Interviewer: The target is serine-threonine kinase receptor-associated protein from Pezizomycotina, possibly a single domain of it.

Target sequence: MAGPENTKQYVPLTCHGHSRPVTHISFCGFVDGKDDEYYMISACKDNNPMLRSGINGDWIGTFFGHKGAVYQARLSPDAKYAATASADFTAKVWDTYTGETLYTIQHQHVVRAVAFPPESGTTLATGGTDKKLFIFDLAKLNSSGANGTTSNGNGSDTKSISQDDGFEIGPGVHKGTIKAVVWTQDPNIIVTAADDKVIRWWDLRSQSVVQEQKVDGDIGSCEFSNVASGPGDIGGGLPILSIAAGKTLYFYGGPAANTLIKKVVLNYEVASVAIHPLQRKYITGGIKDTWAKVYDFDSDQELDVHKGHHGPIWSISFSPDGKLYATGSEDGTIKMWKNCPGSFGLWRAES

Starting binder: MSINEKMMILLFDMVSDVEDSQRSNSEDKDEYEELEALAEKLVKLRNSGGDSNEEMREIFQEAFEILEKLPSSLFDEGELDELKELLKQ

Predicted starting complex, target first:
Amino acid sequence: MAGPENTKQYVPLTCHGHSRPVTHISFCGFVDGKDDEYYMISACKDNNPMLRSGINGDWIGTFFGHKGAVYQARLSPDAKYAATASADFTAKVWDTYTGETLYTIQHQHVVRAVAFPPESGTTLATGGTDKKLFIFDLAKLNSSGANGTTSNGNGSDTKSISQDDGFEIGPGVHKGTIKAVVWTQDPNIIVTAADDKVIRWWDLRSQSVVQEQKVDGDIGSCEFSNVASGPGDIGGGLPILSIAAGKTLYFYGGPAANTLIKKVVLNYEVASVAIHPLQRKYITGGIKDTWAKVYDFDSDQELDVHKGHHGPIWSISFSPDGKLYATGSEDGTIKMWKNCPGSFGLWRAES
Amino acid sequence: MSINEKMMILLFDMVSDVEDSQRSNSEDKDEYEELEALAEKLVKLRNSGGDSNEEMREIFQEAFEILEKLPSSLFDEGELDELKELLKQ
């Protein structure tokens, strides 16, 4: 199709509201099969995740209840639920419509990562500083002892669960903080990224590591692409797992995200990376220069630099239609960057 | 929330800031490793269920002394002062 030659980088939309570093952002997919409705959720060291319209950045709601920094926030595939990981030693699951906490999962250390399976909002994986990977079947835990009760408002309408109610995968295997957990399109395969500098693919049926990637630097990000794609695009229509570790980027494809498509070595430390499989480009979030740098996927040539943040860019994600991307930064802001020609959201076409 | 729990959450927040700093500036790496070790001791004490308040306070004090030597620009305004005030209680 027509390239992005008419895509000028307009002034980004700045989403205010957070008062501390933004640690993670993510988009859901298209809501109710609509191609013009999707949401973005943010995690922040101000304890309070926020939900926004993904198209224009308008605030929808704030999830109150965490008592410490939130490191990750994700939406379930149907956007009915949000999951968050926090320094208050809990993961929480929220009703996105009402903003109420549905489950608080007590851990014995800081929780750094949460993940939903590709087709479920009632199963959750967690990982964190205790180096333990847990799986929780929230539907079974709720039904086994509960009337589905709510007893009070501010996160008190919850089922209280401990990590002992979950199932630990691979005890003793991780030797550092689990910084990322992602569930592949194969529901039996989870990927973990940890501070022991190993990316691990876990087969949940055998409860064992089936593939490893050793990295040479700190984990910056480990995220699936969100742009809807087809058979002729990078990844063949399946999400691409993009990993930033030290100065190196890895892009993995396939249903279990276990086939290396490309490895890129850059000359700077990378905090985050996101890929646009249709436009065949990737964007890196900087640490020292605090810039979003755009690269051609085939040549690895720098195409553009998007400046505006005043701190490291810890998280980048494209919208599911690929028409914008969002950056979350140490500077406490989220910026949304236009990635299409013509008018979109609050951006108007020139002339 | 107890004084120790408030200090734990605040400490992990500040340790996270040091962690992020050492990713771009290796001069903070030794301090981060020391702080991480102290934080692990605190978690073990918290999770043990015993009477460990005095031991925890000594560890918080040691962590504060490390944090105090770091540039204050690493932390949000008032965080270090908040930890100092909590330690007096």

Designer: Every structure and binding outcome here is a prediction from a modeled interface, not a measurement.

Interviewer: What happens with the binder mutations Phe12 to Met, Glu19 to Asp and Glu40 to Lys?

Designer: Phe12 rests against target Phe89, His109 and Val110. Glu19 forms salt bridges with target Arg112 and Lys179, and Glu40 hydrogen-bonds to His109. Predicted binding is sharply reduced, so the starting design stays. Asp19 keeps the bridges, but Met12 and Lys40 both lose target His109, which may explain the drop.

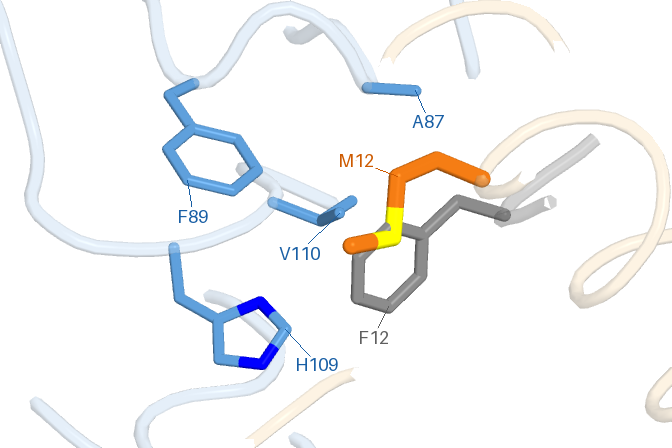
Phe12 to Met beside target Phe89, His109 and Val110, with the old side chain gray, the new one orange and target residues blue. Throughout, dashed lines are the polar contacts of just the one model drawn; the text counts only contacts that most of the models share.

Interviewer: And Ser24 to Val alone?

Designer: Ser24, on the binder's first helix, lies against target Lys288. The variant ranks better and becomes the best design so far. Val24 leans on target Ile287 instead, where a nonpolar side chain probably fits better than a hydroxyl.

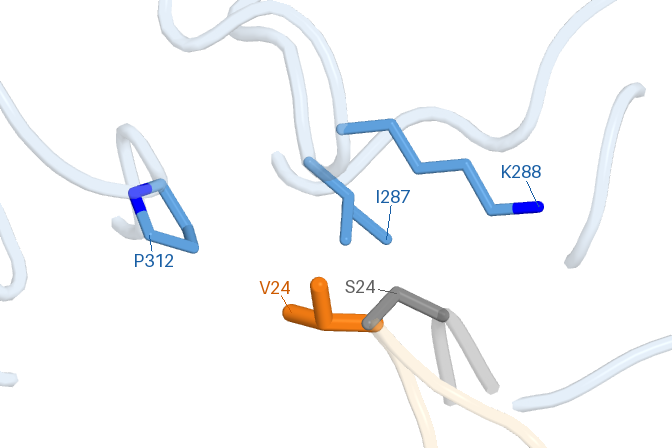
Ser24 to Val near target Ile287, Lys288 and Pro312.

Interviewer: What about Ser16 to Asp, Glu19 to Tyr, Glu34 to Gln and Arg46 to Lys?

Designer: Ser16 hydrogen-bonds to target Lys45 and Tyr71, Glu19 pairs with Arg112 and Lys179, Arg46 touches Phe89, and Glu34 has no stable partner. The combination is expected to hurt and is set aside. Asp16 bridges to target Lys45 and Arg112, and Lys46 keeps Phe89, but Tyr19 only grazes the surface. Binder Asn47 also loses its hydrogen bond to the backbone of target Gln108. Those losses may outweigh the gains.

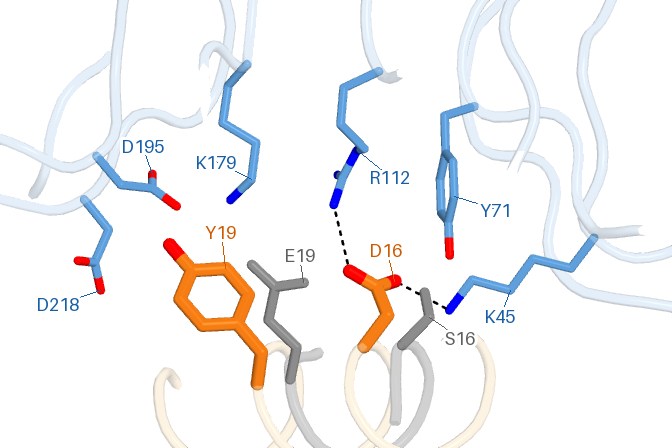
Ser16 to Asp and Glu19 to Tyr among target Lys45, Tyr71, Arg112 and Lys179.

Interviewer: Binder Arg23 sits against target Trp314. How does Arg23 to Asp fare?

Designer: It is far less likely to bind, by the model, and is discarded. Asp23 holds no lasting contact, and the salt bridge to target Arg112 passes from binder Glu19 to Asp20. Aspartate is probably too short, and its charge is unwelcome near target Asp218.

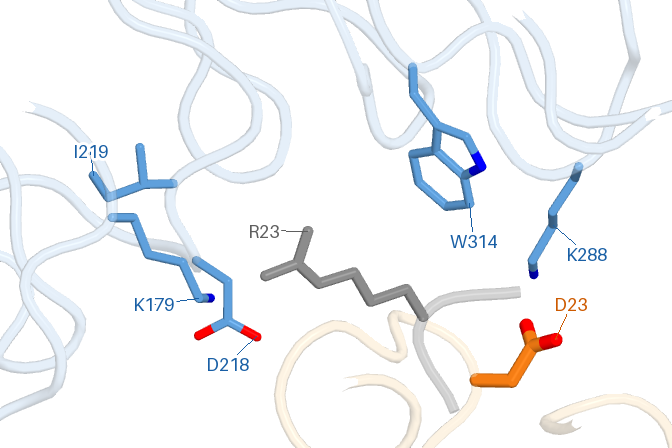
Arg23 to Asp near target Asp218, Lys288 and Trp314.

Interviewer: What comes of Phe12 to Leu, Asp13 to Gln, Gly78 to Glu and Glu79 to Asp?

Designer: Phe12 covers the target's Phe89 patch, and Asp13 hydrogen-bonds to the backbone of target Ala69. On the fourth helix, Gly78 has no partner and Glu79 pairs with target Arg20. Predicted binding is improved, and all four carry forward. Leu12 keeps the same neighbors, while Gln13 keeps the hydrogen bond and adds packing on target Ala69 and Ala87. Glu78 and Asp79 both bridge to Arg20. The binder also shifts, with its Asp20 taking target Arg112 and Lys179 from Glu19. The added packing and charge pairing plausibly help, though no single mutation can be credited.

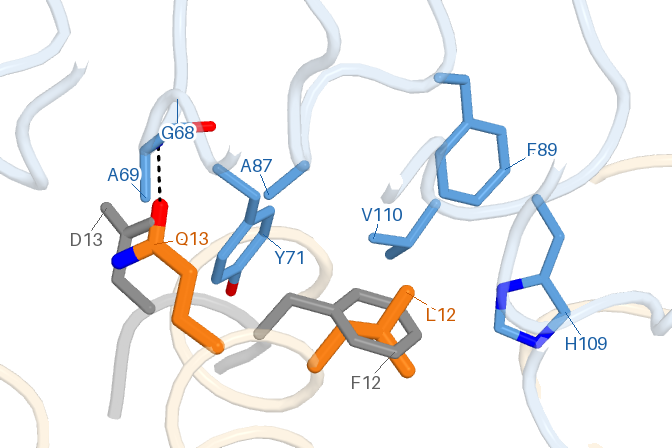
Phe12 to Leu and Asp13 to Gln beside target Ala69, Ala87, Phe89 and His109.

Interviewer: Binder Asp17 has a salt bridge with target Lys45. What does Asp17 to Gln do?

Designer: It ranks far worse, so aspartate stays. Gln17 only brushes the lysine. Binder Asp20 turns toward Lys45 and gives up target Arg112 and Lys179. A neutral amide apparently cannot replace the negative charge here.

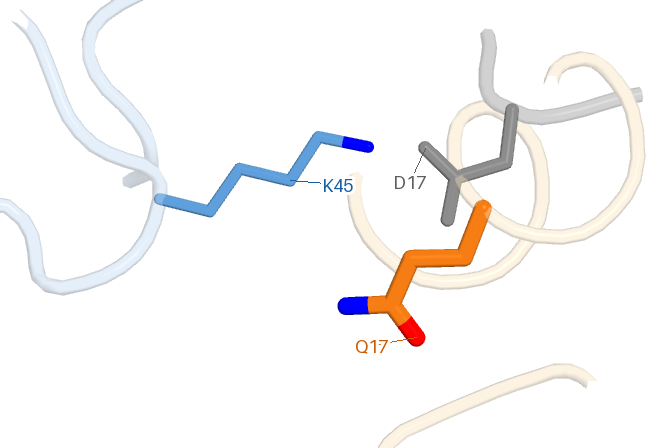
Asp17 to Gln beside target Lys45.

Interviewer: And Met1 to Trp, where the binder's tip touches target Lys67?

Designer: Predicted binding is essentially unchanged, and methionine stays. Trp1 touches the same lysine, so the larger ring seems to add little.

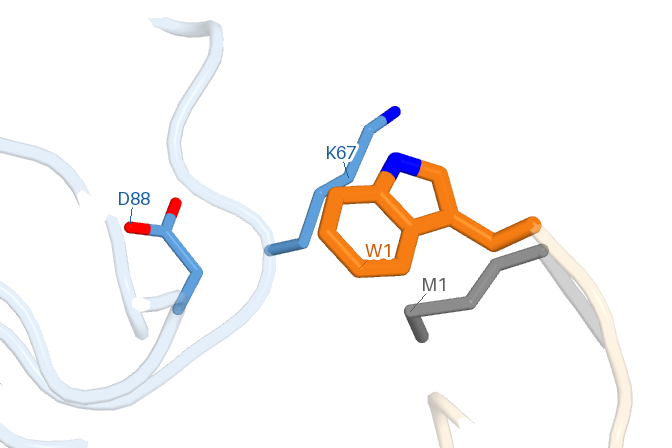
Met1 to Trp near target Lys67 and Asp88.

Interviewer: How about Met1 to Val, Glu19 to Pro, Arg23 to Tyr and Asp76 to Leu?

Designer: Met1 touches target Lys67, Glu19 sits near the like-charged Asp195, Arg23 skims Glu269, and Asp76 pairs with Arg20. This set is expected to hurt and is dropped. Val1 keeps its contact, but Pro19 hardly reaches the target and Tyr23 finds no partner. Leu76 trades its salt bridge for packing on target Pro21, and binder Asp20 loses its bridges to Arg112 and Lys179. Proline may also strain the first helix.

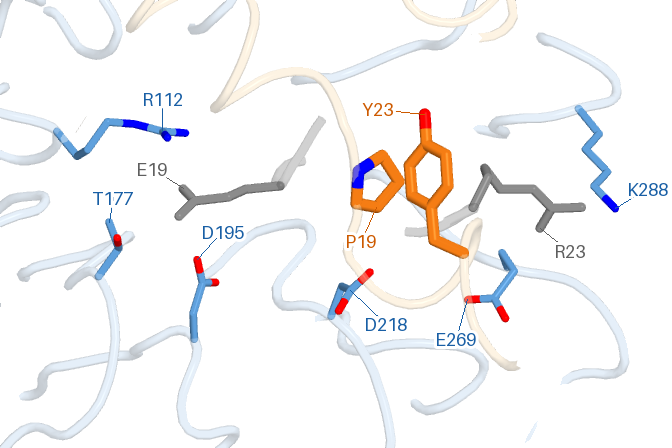
Glu19 to Pro and Arg23 to Tyr near target Asp195, Asp218 and Glu269.

Interviewer: What of Met1 to His, Leu12 to Phe and Glu78 to Asp?

Designer: Met1 lies on target Lys67, Leu12 on the Phe89 patch, and Glu78 bridges to Arg20. Predicted binding is reduced, so none is kept. Phe12 touches the same residues as leucine, but His1 loses Lys67 and the shorter Asp78 scarcely reaches Arg20. Lost reach is one possible cause.

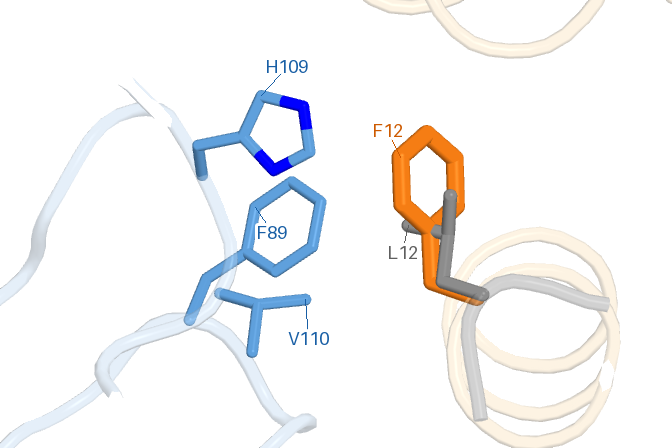
Leu12 to Phe against target Phe89, His109 and Val110.

Interviewer: Binder Ile3 has no steady contact with the target. Does Ile3 to Ala matter?

Designer: It ranks about the same and is not adopted. Ala3 has no partner either, which fits a position outside the interface.

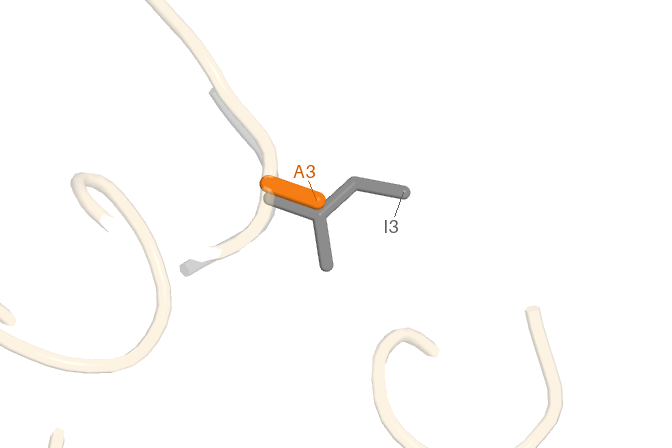
Ile3 to Ala, with no target residue close enough to draw.

Interviewer: And Ile3 to Ala together with Ser16 to Asp and Glu19 to Tyr?

Designer: Ile3 is free, Ser16 now only grazes target Tyr71 and Arg112, and Glu19 sits by Asp195. The variant is more likely to bind, by the model, and becomes the best design so far. Asp16 packs against target Tyr71 and bridges to Arg112, while Tyr19 hydrogen-bonds to Asp218. Binder Asp20 leaves Arg112 and Lys179 for Trp314. Since Ala3 alone is neutral, the other two probably supply the gain. That pair appears in an earlier variant that ranks worse, but there it has different companion mutations, and Glu19 still has salt bridges to lose. Here, replacing it likely relieves repulsion.

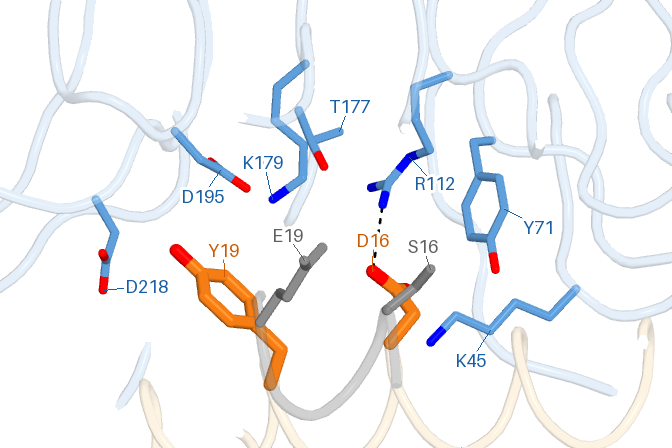
Glu19 to Tyr and Ser16 to Asp among target Tyr71, Arg112, Asp195 and Asp218.

Interviewer: What happens with Glu40 to Asp, Arg46 to Leu, Asn47 to Glu and Asp79 to Ser?

Designer: On the second helix, Glu40 hydrogen-bonds to target His109, Arg46 rests on Phe89, and Asn47 hydrogen-bonds to the Gln108 backbone. Asp79 pairs with target Arg20. Predicted binding falls steeply, and the variant is dropped. None of the new side chains holds a contact, and binder Met8 slips off Phe89. Losing so many anchors together probably explains it.

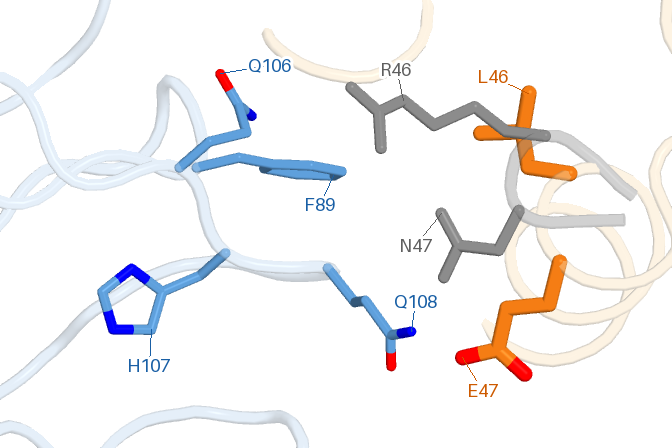
Arg46 to Leu and Asn47 to Glu near target Phe89 and Gln108.

Interviewer: And Val24 to Leu, Val43 to Leu, Asp76 to Tyr and Asp79 to Tyr?

Designer: Val24 touches target Ile287 and Trp314, Val43 touches His109, and both aspartates pair with Arg20. The variant ranks far worse and is left behind. Leu24 loses Trp314, though Leu43 adds target Phe89. Tyr76 lies against Arg20 and Pro21, and Tyr79 makes only glancing contacts. The rings probably cannot make up for the lost salt bridges, although the leucines may contribute.

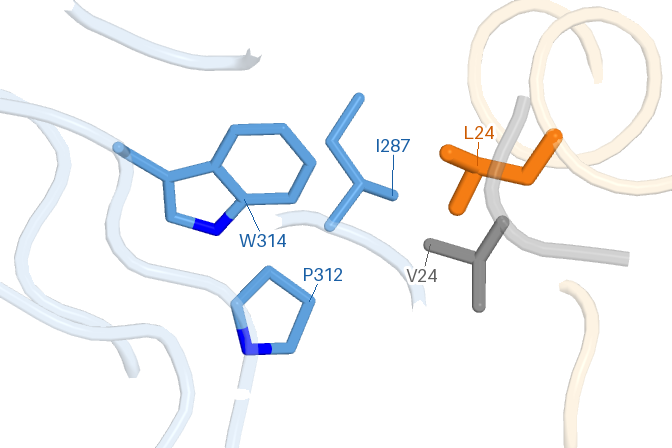
Val24 to Leu beside target Ile287, Pro312 and Trp314.

Interviewer: How do Leu12 to Tyr, Val24 to Ile and Asn47 to Thr do?

Designer: Leu12 sits on the target's Phe89 patch, Val24 on Ile287 and Trp314, and Asn47 bonds to the Gln108 backbone. They make binding less likely, by the model, and are not kept. Tyr12 retains its neighbors and Ile24 adds target Pro312, but Thr47 barely reaches Gln108. The missing hydrogen bond may be responsible, or a poorer fit of the larger side chains.

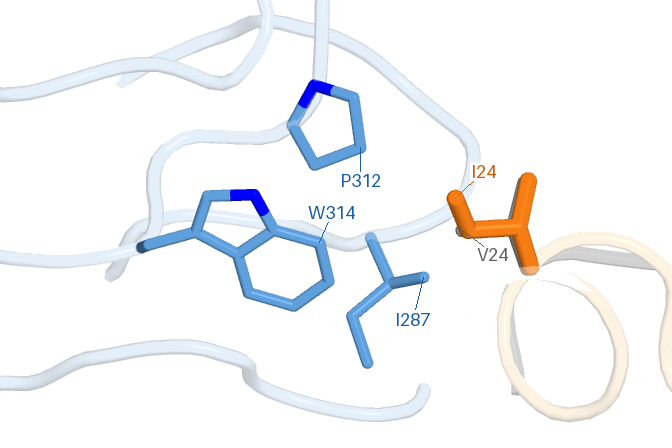
Val24 to Ile beside target Ile287, Pro312 and Trp314.

Interviewer: Binder Arg23 now lies against target Asp218 and bridges to Glu269. What about Arg23 to Lys?

Designer: It is expected to hurt, so arginine stays. Lys23 keeps Asp218 but loses Glu269, and nearby packing on target Tyr71, Ile287 and Trp314 slips. Charge alone seems insufficient, and arginine's longer reach and broad tip probably matter.

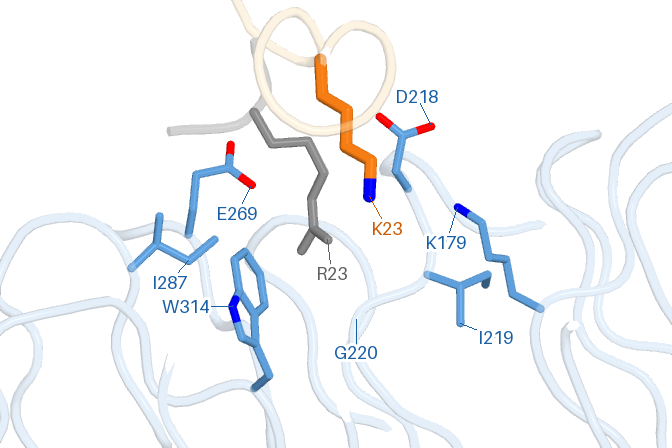
Arg23 to Lys near target Asp218, Glu269 and Trp314.

Interviewer: And Val24 to Ala, at the contact with target Ile287 and Trp314?

Designer: The ranking hardly moves, and valine stays. Ala24 only grazes target Ile287 and Lys288, so valine's packing seems dispensable and does not fully explain its earlier advantage over serine.

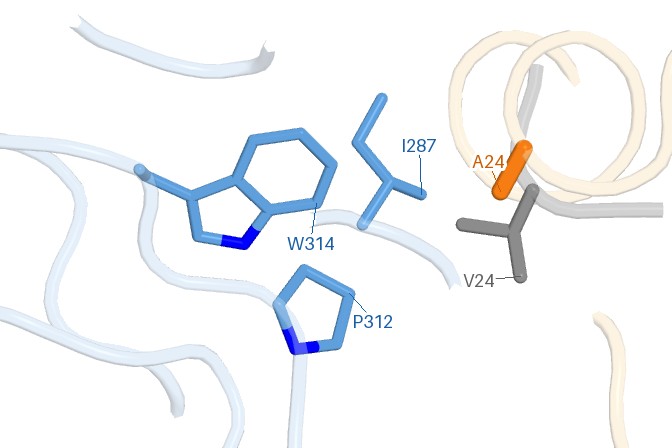
Val24 to Ala near target Ile287, Pro312 and Trp314.

Interviewer: What about Gln22 to Ser, Tyr32 to Gly and Glu54 to Ala?

Designer: None of these binder residues holds a contact with the target. Predicted binding is about the same, and they are not carried forward. The replacements make no contacts either, which likely explains the indifference.

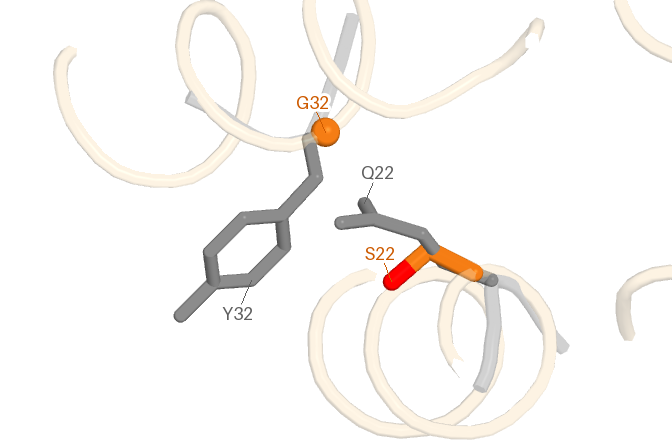
Gln22 to Ser and Tyr32 to Gly, with no target residue close enough to draw.

Interviewer: Which design is best overall?

Designer: The one carrying Ile3 to Ala, Phe12 to Leu, Asp13 to Gln, Ser16 to Asp, Glu19 to Tyr, Ser24 to Val, Gly78 to Glu and Glu79 to Asp. It ranks far better than the start, and its interface is confidently predicted.

Final binder: MSANEKMMILLLQMVDDVYDSQRVNSEDKDEYEELEALAEKLVKLRNSGGDSNEEMREIFQEAFEILEKLPSSLFDEEDLDELKELLKQ

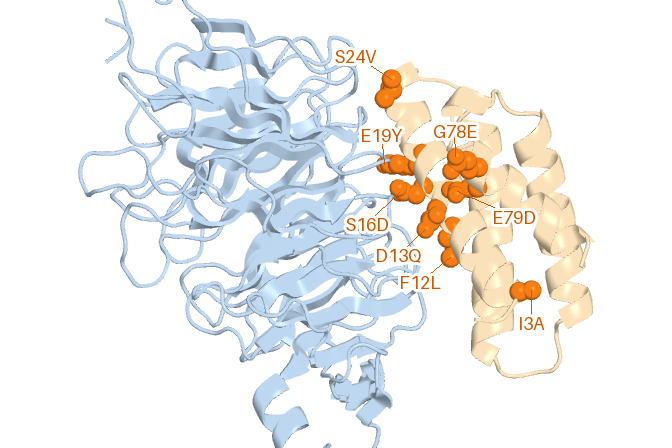
The whole final complex, with the target pale blue, the binder pale orange and side chains that differ from the start as orange spheres.

Interviewer: So what does this target want from a binder?

Designer: The predictions favor acids facing its basic residues: binder Asp17 and Asp20 at target Lys45, Asp16 at Arg112, and Asp76, Glu78 and Asp79 around Arg20. Near the target's acidic Asp218 and Glu269, they favor binder Arg23 and, in this setting, Tyr19.

They also favor nonpolar cover on the target's Phe89 and His109 patch, from binder Met8, Leu12 and Val43, with Arg46 alongside. Hydrogen bonds from binder Gln13, Glu40 and Asn47 go to target Ala69, His109 and Gln108. A small nonpolar residue suffices at binder position 24.

The clearest things to avoid, by the model, are neutralizing Asp17 and replacing Arg23, even with lysine. Variants that weaken the acids around target Arg20 or remove the second helix's hydrogen bonds also rank worse, though that evidence comes only from combined mutations.